Biochemist: The target is a Pseudomonadota transcriptional regulator of the ArsR family, and the binder is a nanobody, numbered sequentially along its chain.

Target: MKNIENLYKSASKAETKLKSLANSNRLMLLCLLQDAPKDVSSLVTASGLSQSVVSQHLAKLKEADVVTADKEGKSIIYKITDPVTLSILSSLYLAYCYPN

Starting binder: EVQLVESGGGLVQPGGSLRLSCAASGVTGDPLIMGWFRQAPGKGREFVATHFSFRGVERTNYADSVKGRFTISRDNAGNSVYLQMNSLRAEDTAVYYCLFMIMYSNGGYFLSPYWGQGTQVTVSS

Backbone model:
Amino acid sequence: MKNIENLYKSASKAETKLKSLANSNRLMLLCLLQDAPKDVSSLVTASGLSQSVVSQHLAKLKEADVVTADKEGKSIIYKITDPVTLSILSSLYLAYCYPN
Amino acid sequence: EVQLVESGGGLVQPGGSLRLSCAASGVTGDPLIMGWFRQAPGKGREFVATHFSFRGVERTNYADSVKGRFTISRDNAGNSVYLQMNSLRAEDTAVYYCLFMIMYSNGGYFLSPYWGQGTQVTVSS
């Protein structure tokens, strides 16, 4: 094990990642993005959130390097770019989505 | 596409052993989680054991009720998962389901769950 200062730096990076995910709207959007890339209008329709709320949370996820935005023609398509986030989501699915 | 087939269930006496197998076909991504859940009549599906693999880190987890008696393992290719069940008890009677949660990378990262159809395990004298 490295010294305690290195452990604290690793924990701080993990804290930053977990804080970026700690919002039910952002987790909902990530659930909707887990199986395919989607544009903002699709996420609005599937989530029931307003376009401004969806765009706000996508911007926060993009700033945290959890999603990326790419142009396809006239549309902007979002997709998950962080496999660490997806591995966290898999554990959450086991806990909350699959006991039935 | 991805299809999971469980096998190895059956009738066994208390104290006996069974080995469950789950074979996956059509896997093109990387399994993050391979695991076993079970459902007894009139109850919800409950966690039994999982094998987690991500970036060379592997971990196994067990429900408290099966620790020391059950062992999860996988083949080298990652297309099959096994559950060795020893010292079986009447309360282990259930339909056992395998789960694969597979991560795909294709311009982004995607996660899909796949469940098997289930195999019956009955522990009775």
């Amino acid at each position: 094990m490295k010294n305690i200062e290195n452990l604290y730096k690793s924990a701080s990076k993990a804290e930053t990642k977990l804080k970026s995910l700690a919002n039910s709207n952002r987790l909902m959007l990530l659930c909707l993005l887990q199986d395919a890339p989607k544009d903002v209008s699709s996420l609005v329709t599937a989530s029931g959130l307003s376009q401004s709320v969806v765009s706000q949370h996508l911007a926060k996820l993009k700033e945290a390097d959890v999603v990326t935005a790419d142009k396809e023609g006239k549309s902007i398509i979002y997709k998950i770019t962080d496999p660490v986030t997806l591995s966290i989501l898999s554990s959450l699915y086991l806990a909350y989505c699959y006991p039935n | 596409e991805v299809q999971l087939v469980e096998s190895g269930g059956g009738l066994v006496q208390p104290g006996g052993s069974l080995r469950l197998s789950c074979a996956a076909s059509g896997v093109t991504g990387d399994p993050l989680i391979m695991g076993w859940f079970r459902q007894a009549p009139g109850k919800g599906r409950e966690f039994v054991a999982t094998h987690f693999s991500f970036r060379g880190v592997e971990r196994t987890n067990y429900a408290d009720s099966v620790k020391g008696r059950f062992t999860i393992s996988r083949d080298n290719a990652g297309n099959s998962v096994y559950l060795q069940m020893n010292s079986l008890r009447a309360e282990d009677t259930a339909v056992y389901y395998c789960l694969f949660m597979i991560m795909y990378s294709n311009g982004g990262y995607f996660l899909s769950p796949y469940w098997g159809q289930g195999t019956q395990v009955t522990v009775s004298s």

Where is the site?

Structural biologist: Mainly on the target's helix from Pro83 to Leu94, with the preceding strand, the tail and the stretch from Leu33 to Pro37. All structures and outcomes here are computed, and none has been confirmed by experiment. Each design is compared with the reference, the best so far.

Biochemist: Tell me plainly whether G107T/F110V helps or harms binding.

Structural biologist: It is predicted to harm it greatly. In CDR3, Gly107 made a backbone hydrogen bond to the target's Lys79, and Phe110 covered target residues Gln34 to Pro37. The variant has no reliable pose, and neither swap can be blamed alone.

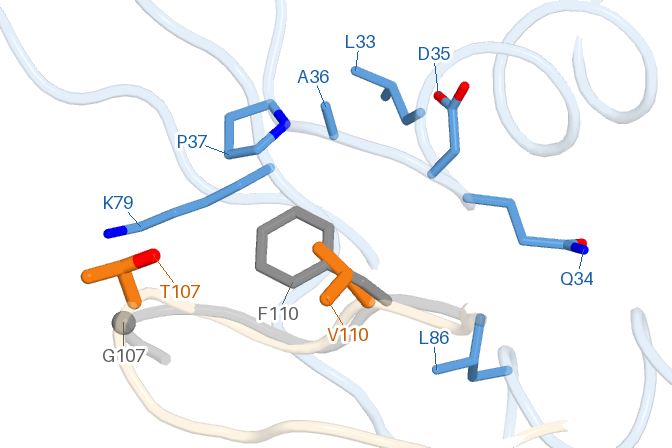
G107T/F110V near the target's Gln34 to Pro37 and Lys79, with old side chains gray, new ones orange and target residues blue. Here and below, any dashes link polar atoms that lie close in one sampled model; the description keeps to bonds found in a majority of the models.

Biochemist: What is the expected outcome of G107D/Y109W?

Structural biologist: Probably unchanged binding. Asp107 forms a salt bridge with the target's Lys79, while Trp109 keeps tyrosine's backbone pairing with target Ile80 and its contacts with Thr81 and Pro83. Elsewhere, binder Trp115 gains a hydrogen bond to target Tyr93, and binder Phe52 leaves target Ser87. The reference stays.

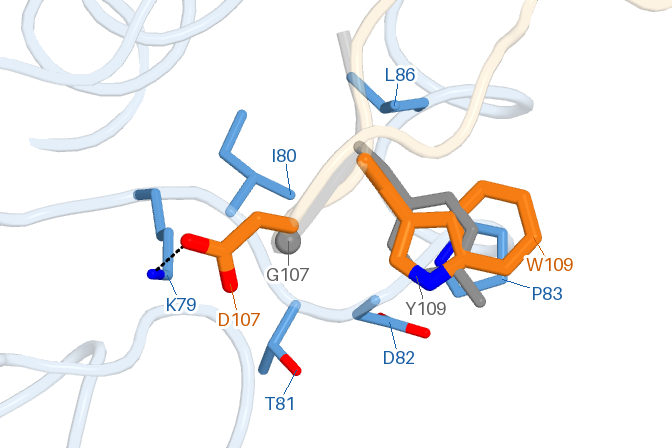
G107D/Y109W beside the target's Lys79 to Pro83.

Biochemist: True or false: F110Y strengthens binding.

Structural biologist: True, predicted binding improves, making this the reference. The ring still covers the target's Gln34 to Pro37. The gains lie at the target's tail, where binder Phe37, Arg45 and Leu99 meet Pro99, Asn100 and Tyr98, respectively. The contacts don't show how one added hydroxyl achieves that.

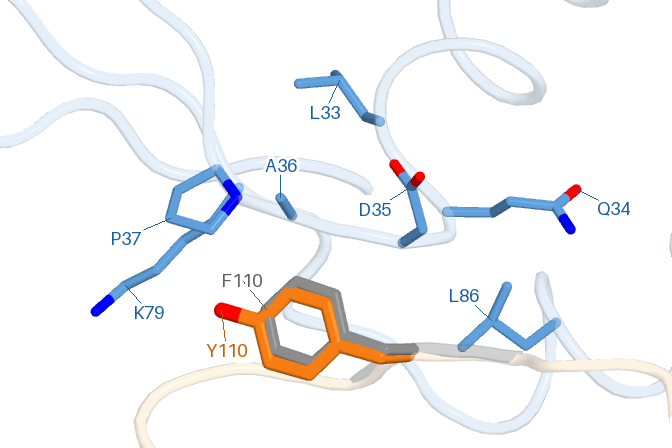
F110Y against the target's Gln34 to Pro37.

Biochemist: Does I33V/R55E/M101E help or harm?

Structural biologist: It helps in the prediction, and all three swaps carry forward. In CDR3, Met101 lay against the target's Ser90, Tyr93, Leu94 and Tyr98; glutamate instead hydrogen-bonds to Ser90 and Tyr98, plausibly suiting their hydroxyls. In CDR1, the smaller Val33 keeps target Leu94 but leaves Ser90. CDR2 position 55 only grazes the target either way. The credit can't be divided.

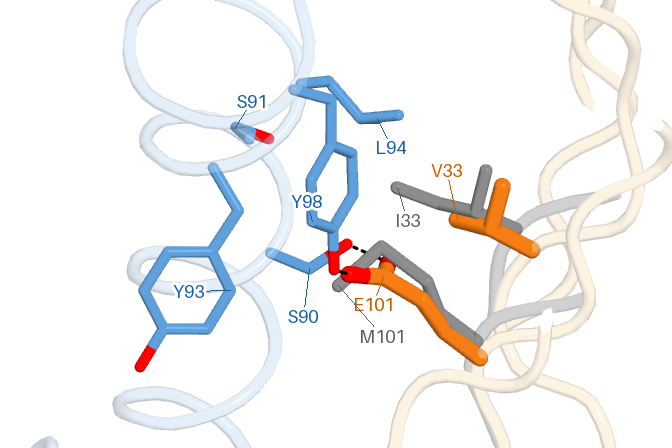
I33V and M101E near the target's Ser90, Leu94 and Tyr98.

Biochemist: What should we expect from F54Y/Y110V?

Structural biologist: Probably much weaker binding. In CDR2, Phe54 rested on the target's Pro83, Val84 and Ser87, but tyrosine keeps only Pro83. Val110 falls short of target Pro37, and binder Leu32, Val33 and Met103 lose helix contacts. Either swap could be responsible.

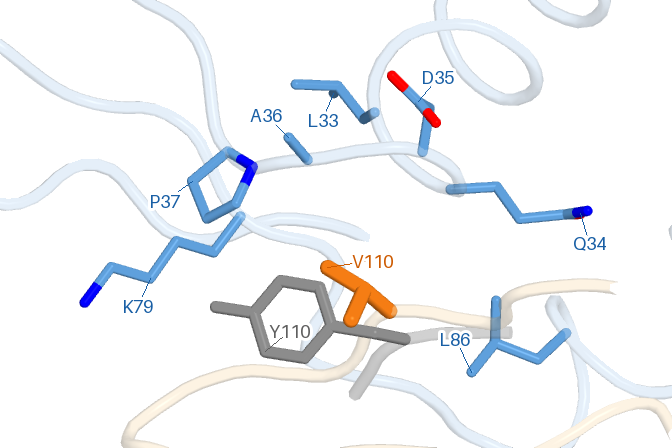
Y110V beside the target's Gln34 to Pro37.

Biochemist: True or false: G107L strengthens binding.

Structural biologist: False; predicted binding is essentially unchanged, so glycine stays. The hydrogen bond to the target's Lys79 persists, presumably because it uses the binder's backbone and needs no particular side chain.

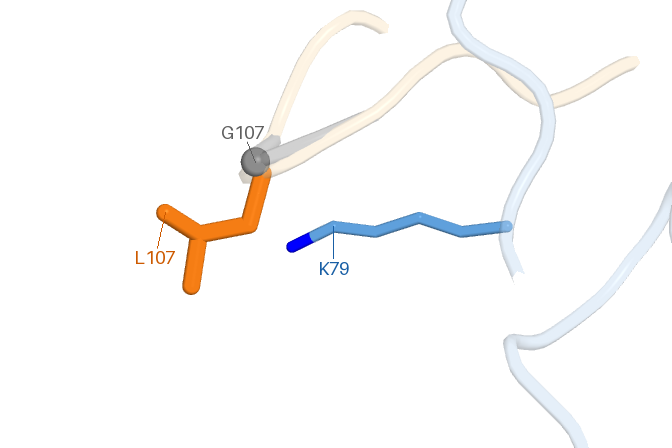
G107L beside the target's Lys79.

Biochemist: Plainly, does V33I/E101Q/S112R help or harm?

Structural biologist: It harms predicted binding. Ile33 still touches the target's Leu94, and Gln101 keeps both of glutamate's hydrogen bonds. Arg112 even bonds to the backbone of target Asp35, which serine merely brushed. These contacts don't explain the decline.

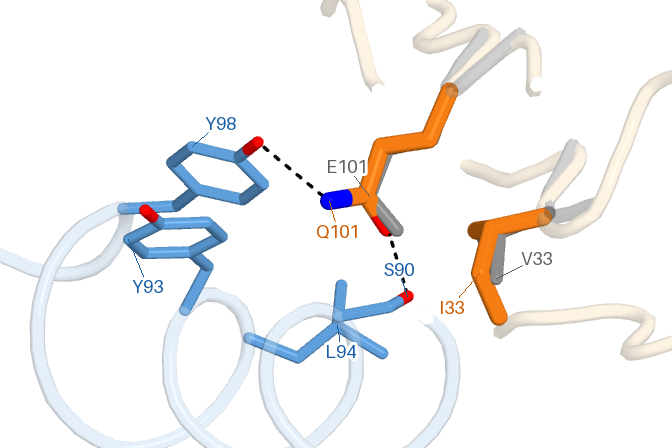
V33I and E101Q near the target's Ser90, Leu94 and Tyr98.

Biochemist: What is the likely outcome of V33I/Y109G/Y110L?

Structural biologist: A large predicted loss, with no dependable pose. Two CDR3 rings disappear, one from the target's Thr81 and Pro83, the other from its Gln34 to Pro37. Glycine may also loosen the backbone pairing with target Ile80, though no swap is isolated.

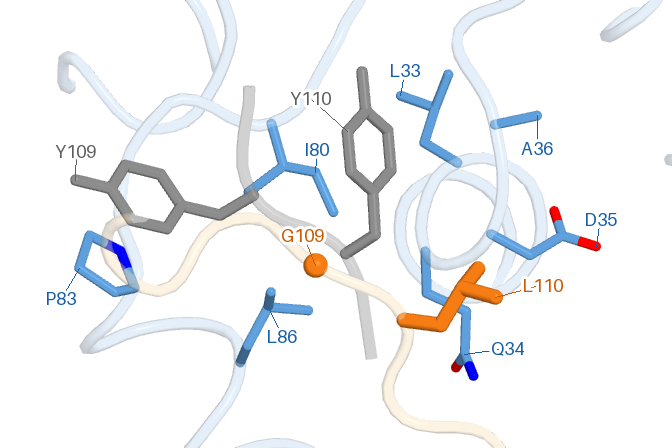
Y109G and Y110L, laid onto the earlier design's pose, near the target's Gln34, Ile80 and Pro83.

Biochemist: True or false: G108M/Y109D/L111Y strengthens binding.

Structural biologist: False; modelled binding is far weaker, and the pose is uncertain. Gly108 skimmed the target's Lys79 and Ile80, Tyr109 covered its Pro83, and Leu111 bonded through backbone to its Gln34 while nestling against Leu86 and Ser90. Added bulk or a charge near that proline could be the trouble.

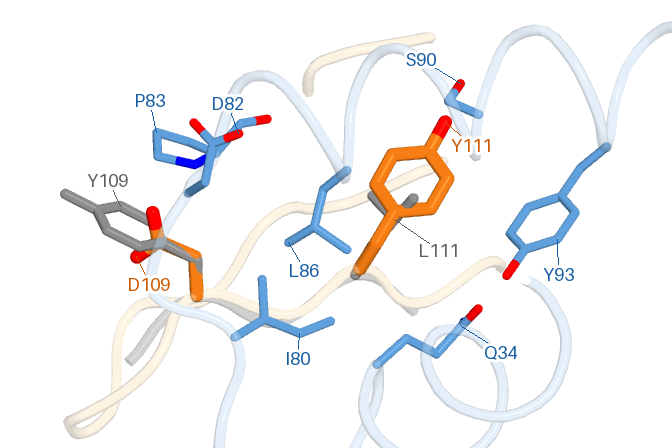
Y109D and L111Y, laid onto the earlier design's pose, near the target's Gln34, Pro83 and Leu86.

Biochemist: Does V33I/E101Q alone help or harm?

Structural biologist: It harms, by the prediction, so the earlier decline didn't require Arg112. Contacts with the target's Leu94, Ser90 and Tyr98 all persist, leaving the cause unclear.

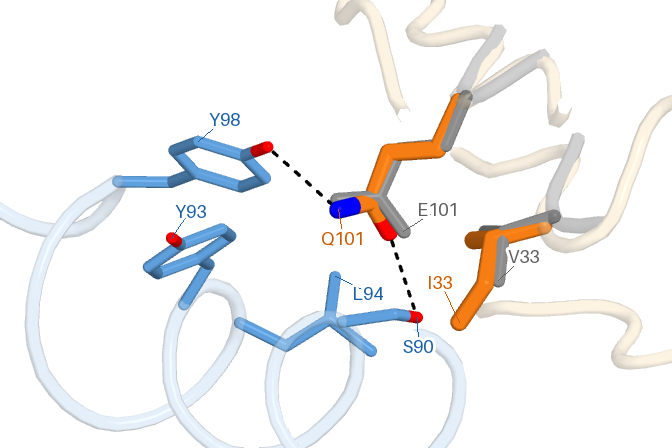
V33I/E101Q beside the target's Ser90, Tyr93, Leu94 and Tyr98.

Biochemist: What is expected of M34V?

Structural biologist: Probably diminished binding. Neither residue at this CDR1 position steadily touches the target. Yet binder Phe37 loses target Leu94 and Pro99, and binder Arg45 loses its bond to target Tyr98's backbone. Methionine may support the binding face from within.

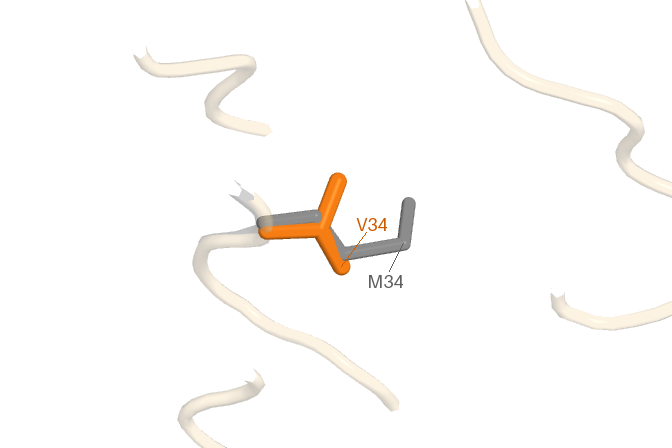
M34V, with no target residue close enough to draw.

Biochemist: True or false: E101Q/N106G strengthens binding.

Structural biologist: False; computed binding is about level, and the reference stands. Gln101 retains the bonds to the target's Ser90 and Tyr98, and CDR3 position 106 has no steady contact either way. This points to Ile33 in the earlier declines, unless Gly106 compensates here.

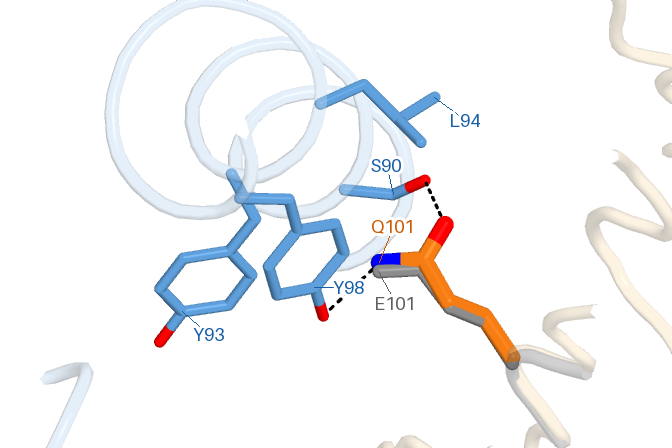
E101Q near the target's Ser90 and Tyr98.

Biochemist: Tell me whether V33I/E101M/Y110F helps or harms.

Structural biologist: It harms predicted binding greatly. These swaps restore three starting residues. Met101 trades the hydrogen bonds to the target's Ser90 and Tyr98 for nonpolar contact, Ile33 regains Ser90, and Phe110 covers the same patch as tyrosine. At the target's tail, binder Phe37 loses Pro99, and binder Arg45 shifts on Tyr98 and loses its backbone pairing with Asn100.

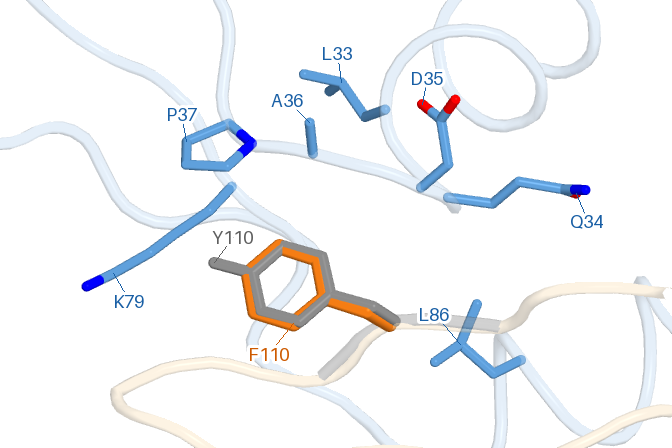
Y110F against the target's Gln34 to Pro37.

Biochemist: What is the expected outcome of N106D?

Structural biologist: Probably unchanged binding, so asparagine stays. Neither side chain steadily contacts the target, so the new charge apparently finds no partner.

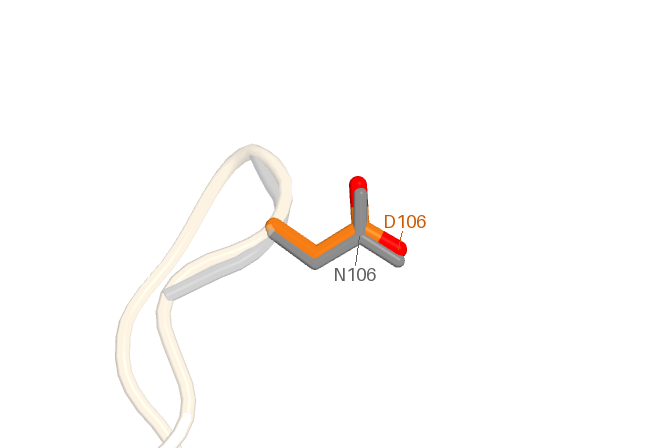
N106D, with no target residue near enough to show.

Biochemist: True or false: V33I/G108T strengthens binding.

Structural biologist: False; predicted binding falls sharply, and no pose is trustworthy. Val33 touched the target's Leu94, and Gly108 lay just beside its Lys79 and Ile80. Branched threonine may crowd that spot or restrict the loop, but Ile33 may contribute too.

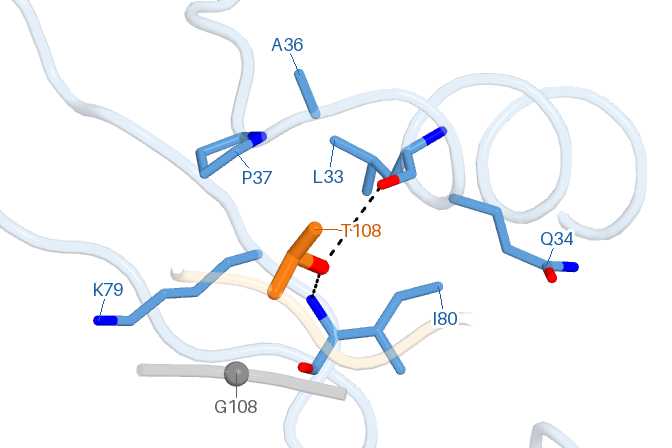
G108T near the target's Lys79 and Ile80.

Biochemist: Does E101I help or harm?

Structural biologist: It harms, in the model. Isoleucine touches the target's Ser90, Leu94 and Tyr98 but cannot make glutamate's hydrogen bonds, and binder Leu111 loses one bond to target Gln34. This lone swap suggests that position 101 needs a polar tip.

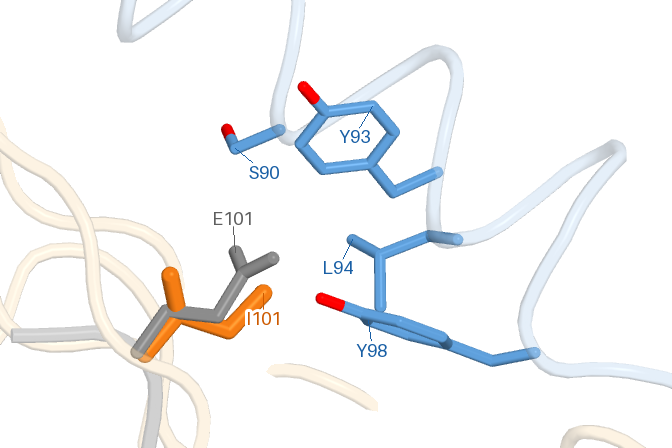
E101I among the target's Ser90, Leu94 and Tyr98.

Biochemist: What should F52K/V57A do?

Structural biologist: Probably improve binding, and it becomes the reference. In CDR2, Phe52 had no steady contact left, whereas lysine hydrogen-bonds to the target's Ser87, including its backbone, and Ser91. Binder Leu32 leaves Ser87, and position 57 has no steady contact either way. Lysine is the likelier contributor, though it isn't tested alone.

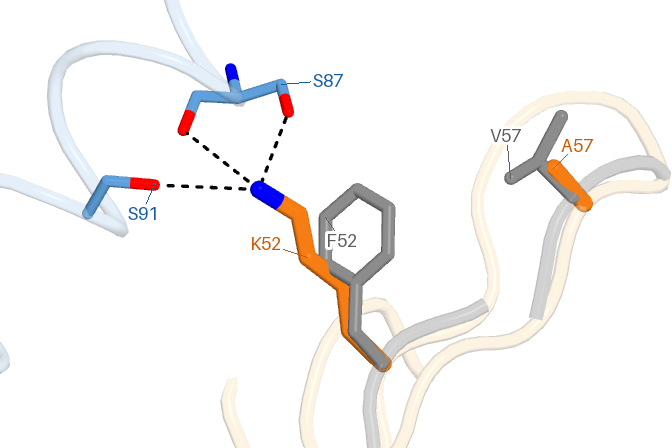
F52K/V57A with the target's Ser87 and Ser91.

Biochemist: True or false: F54T/S112L strengthens binding.

Structural biologist: False; expected binding is far weaker, with no credible pose. Threonine probably can't replace Phe54's cover over the target's Pro83, Val84 and Ser87, though Leu112 also puts nonpolar bulk where serine brushed target Asp35.

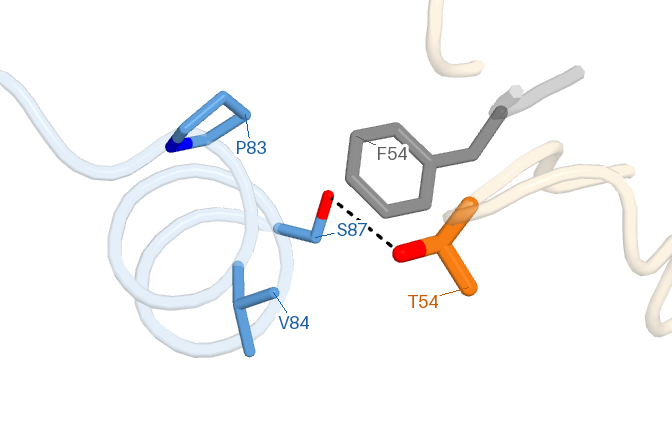
F54T near the target's Pro83, Val84 and Ser87.

Biochemist: Plainly, does E55A/L99T help or harm?

Structural biologist: It is predicted to harm greatly. Ala55 gives up only a glancing touch on the target's Pro83, but CDR3's Thr99 loses leucine's contact with target Tyr98. Binder Phe37 and Arg45 also lose tail contacts, although binder Leu32 regains target Ser87. I suspect the shortened residue 99, but the swaps came together.

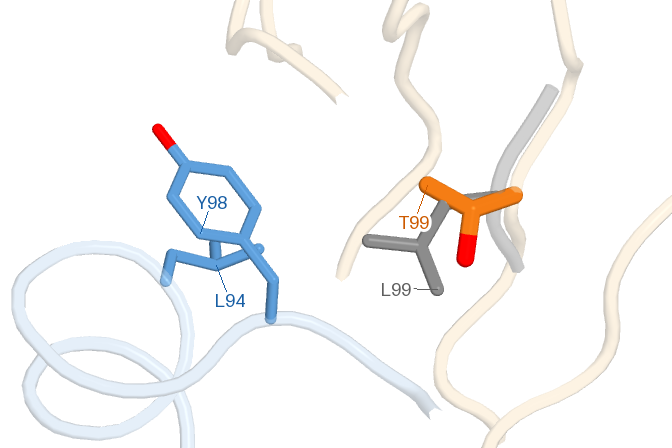
L99T near the target's Leu94 and Tyr98.

Biochemist: Which design is best overall?

Structural biologist: The one carrying I33V/F52K/R55E/V57A/M101E/F110Y. Its predicted binding is far better than the start's, and its modelled interface is confident.

Final binder: EVQLVESGGGLVQPGGSLRLSCAASGVTGDPLVMGWFRQAPGKGREFVATHKSFEGAERTNYADSVKGRFTISRDNAGNSVYLQMNSLRAEDTAVYYCLFEIMYSNGGYYLSPYWGQGTQVTVSS

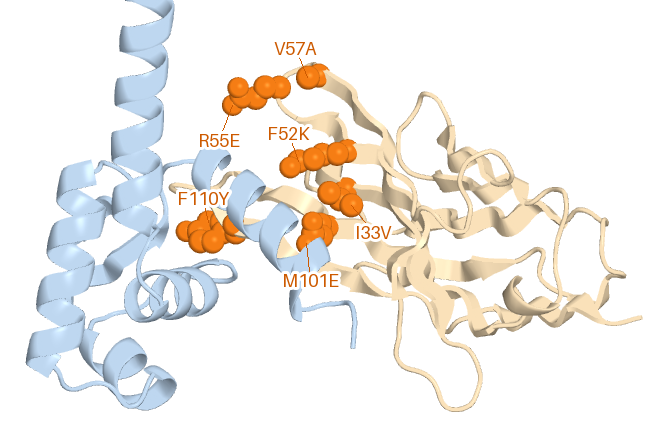
The final complex, with the target pale blue, the binder pale orange and side chains that differ from the start as orange spheres.

Biochemist: So what does this target want?

Structural biologist: The predictions favor hydrogen-bonding side chains facing the target's hydroxyls: Lys52 for its Ser87 and Ser91, and Glu101, or perhaps glutamine, for its Ser90 and Tyr98. They favor rings at binder positions 54 and 109 around target Pro83, and tyrosine at 110 over target Gln34 to Pro37. Binder residues 109 and 111 pair through backbone with target Ile80 and Gln34, while Leu111 and Met103 cover target Leu86. Binder Val33, Phe37, Arg45, Leu99 and Trp115 hold the helix end and tail, apparently supported by Met34.

Binder positions 106 and 107 tolerate some change without gain. The predictions argue against a nonpolar residue at 101 and valine at 34. Less certainly, since these swaps came in combinations, avoid losing the rings, enlarging Val33, Gly108 or Leu111, or shortening Leu99.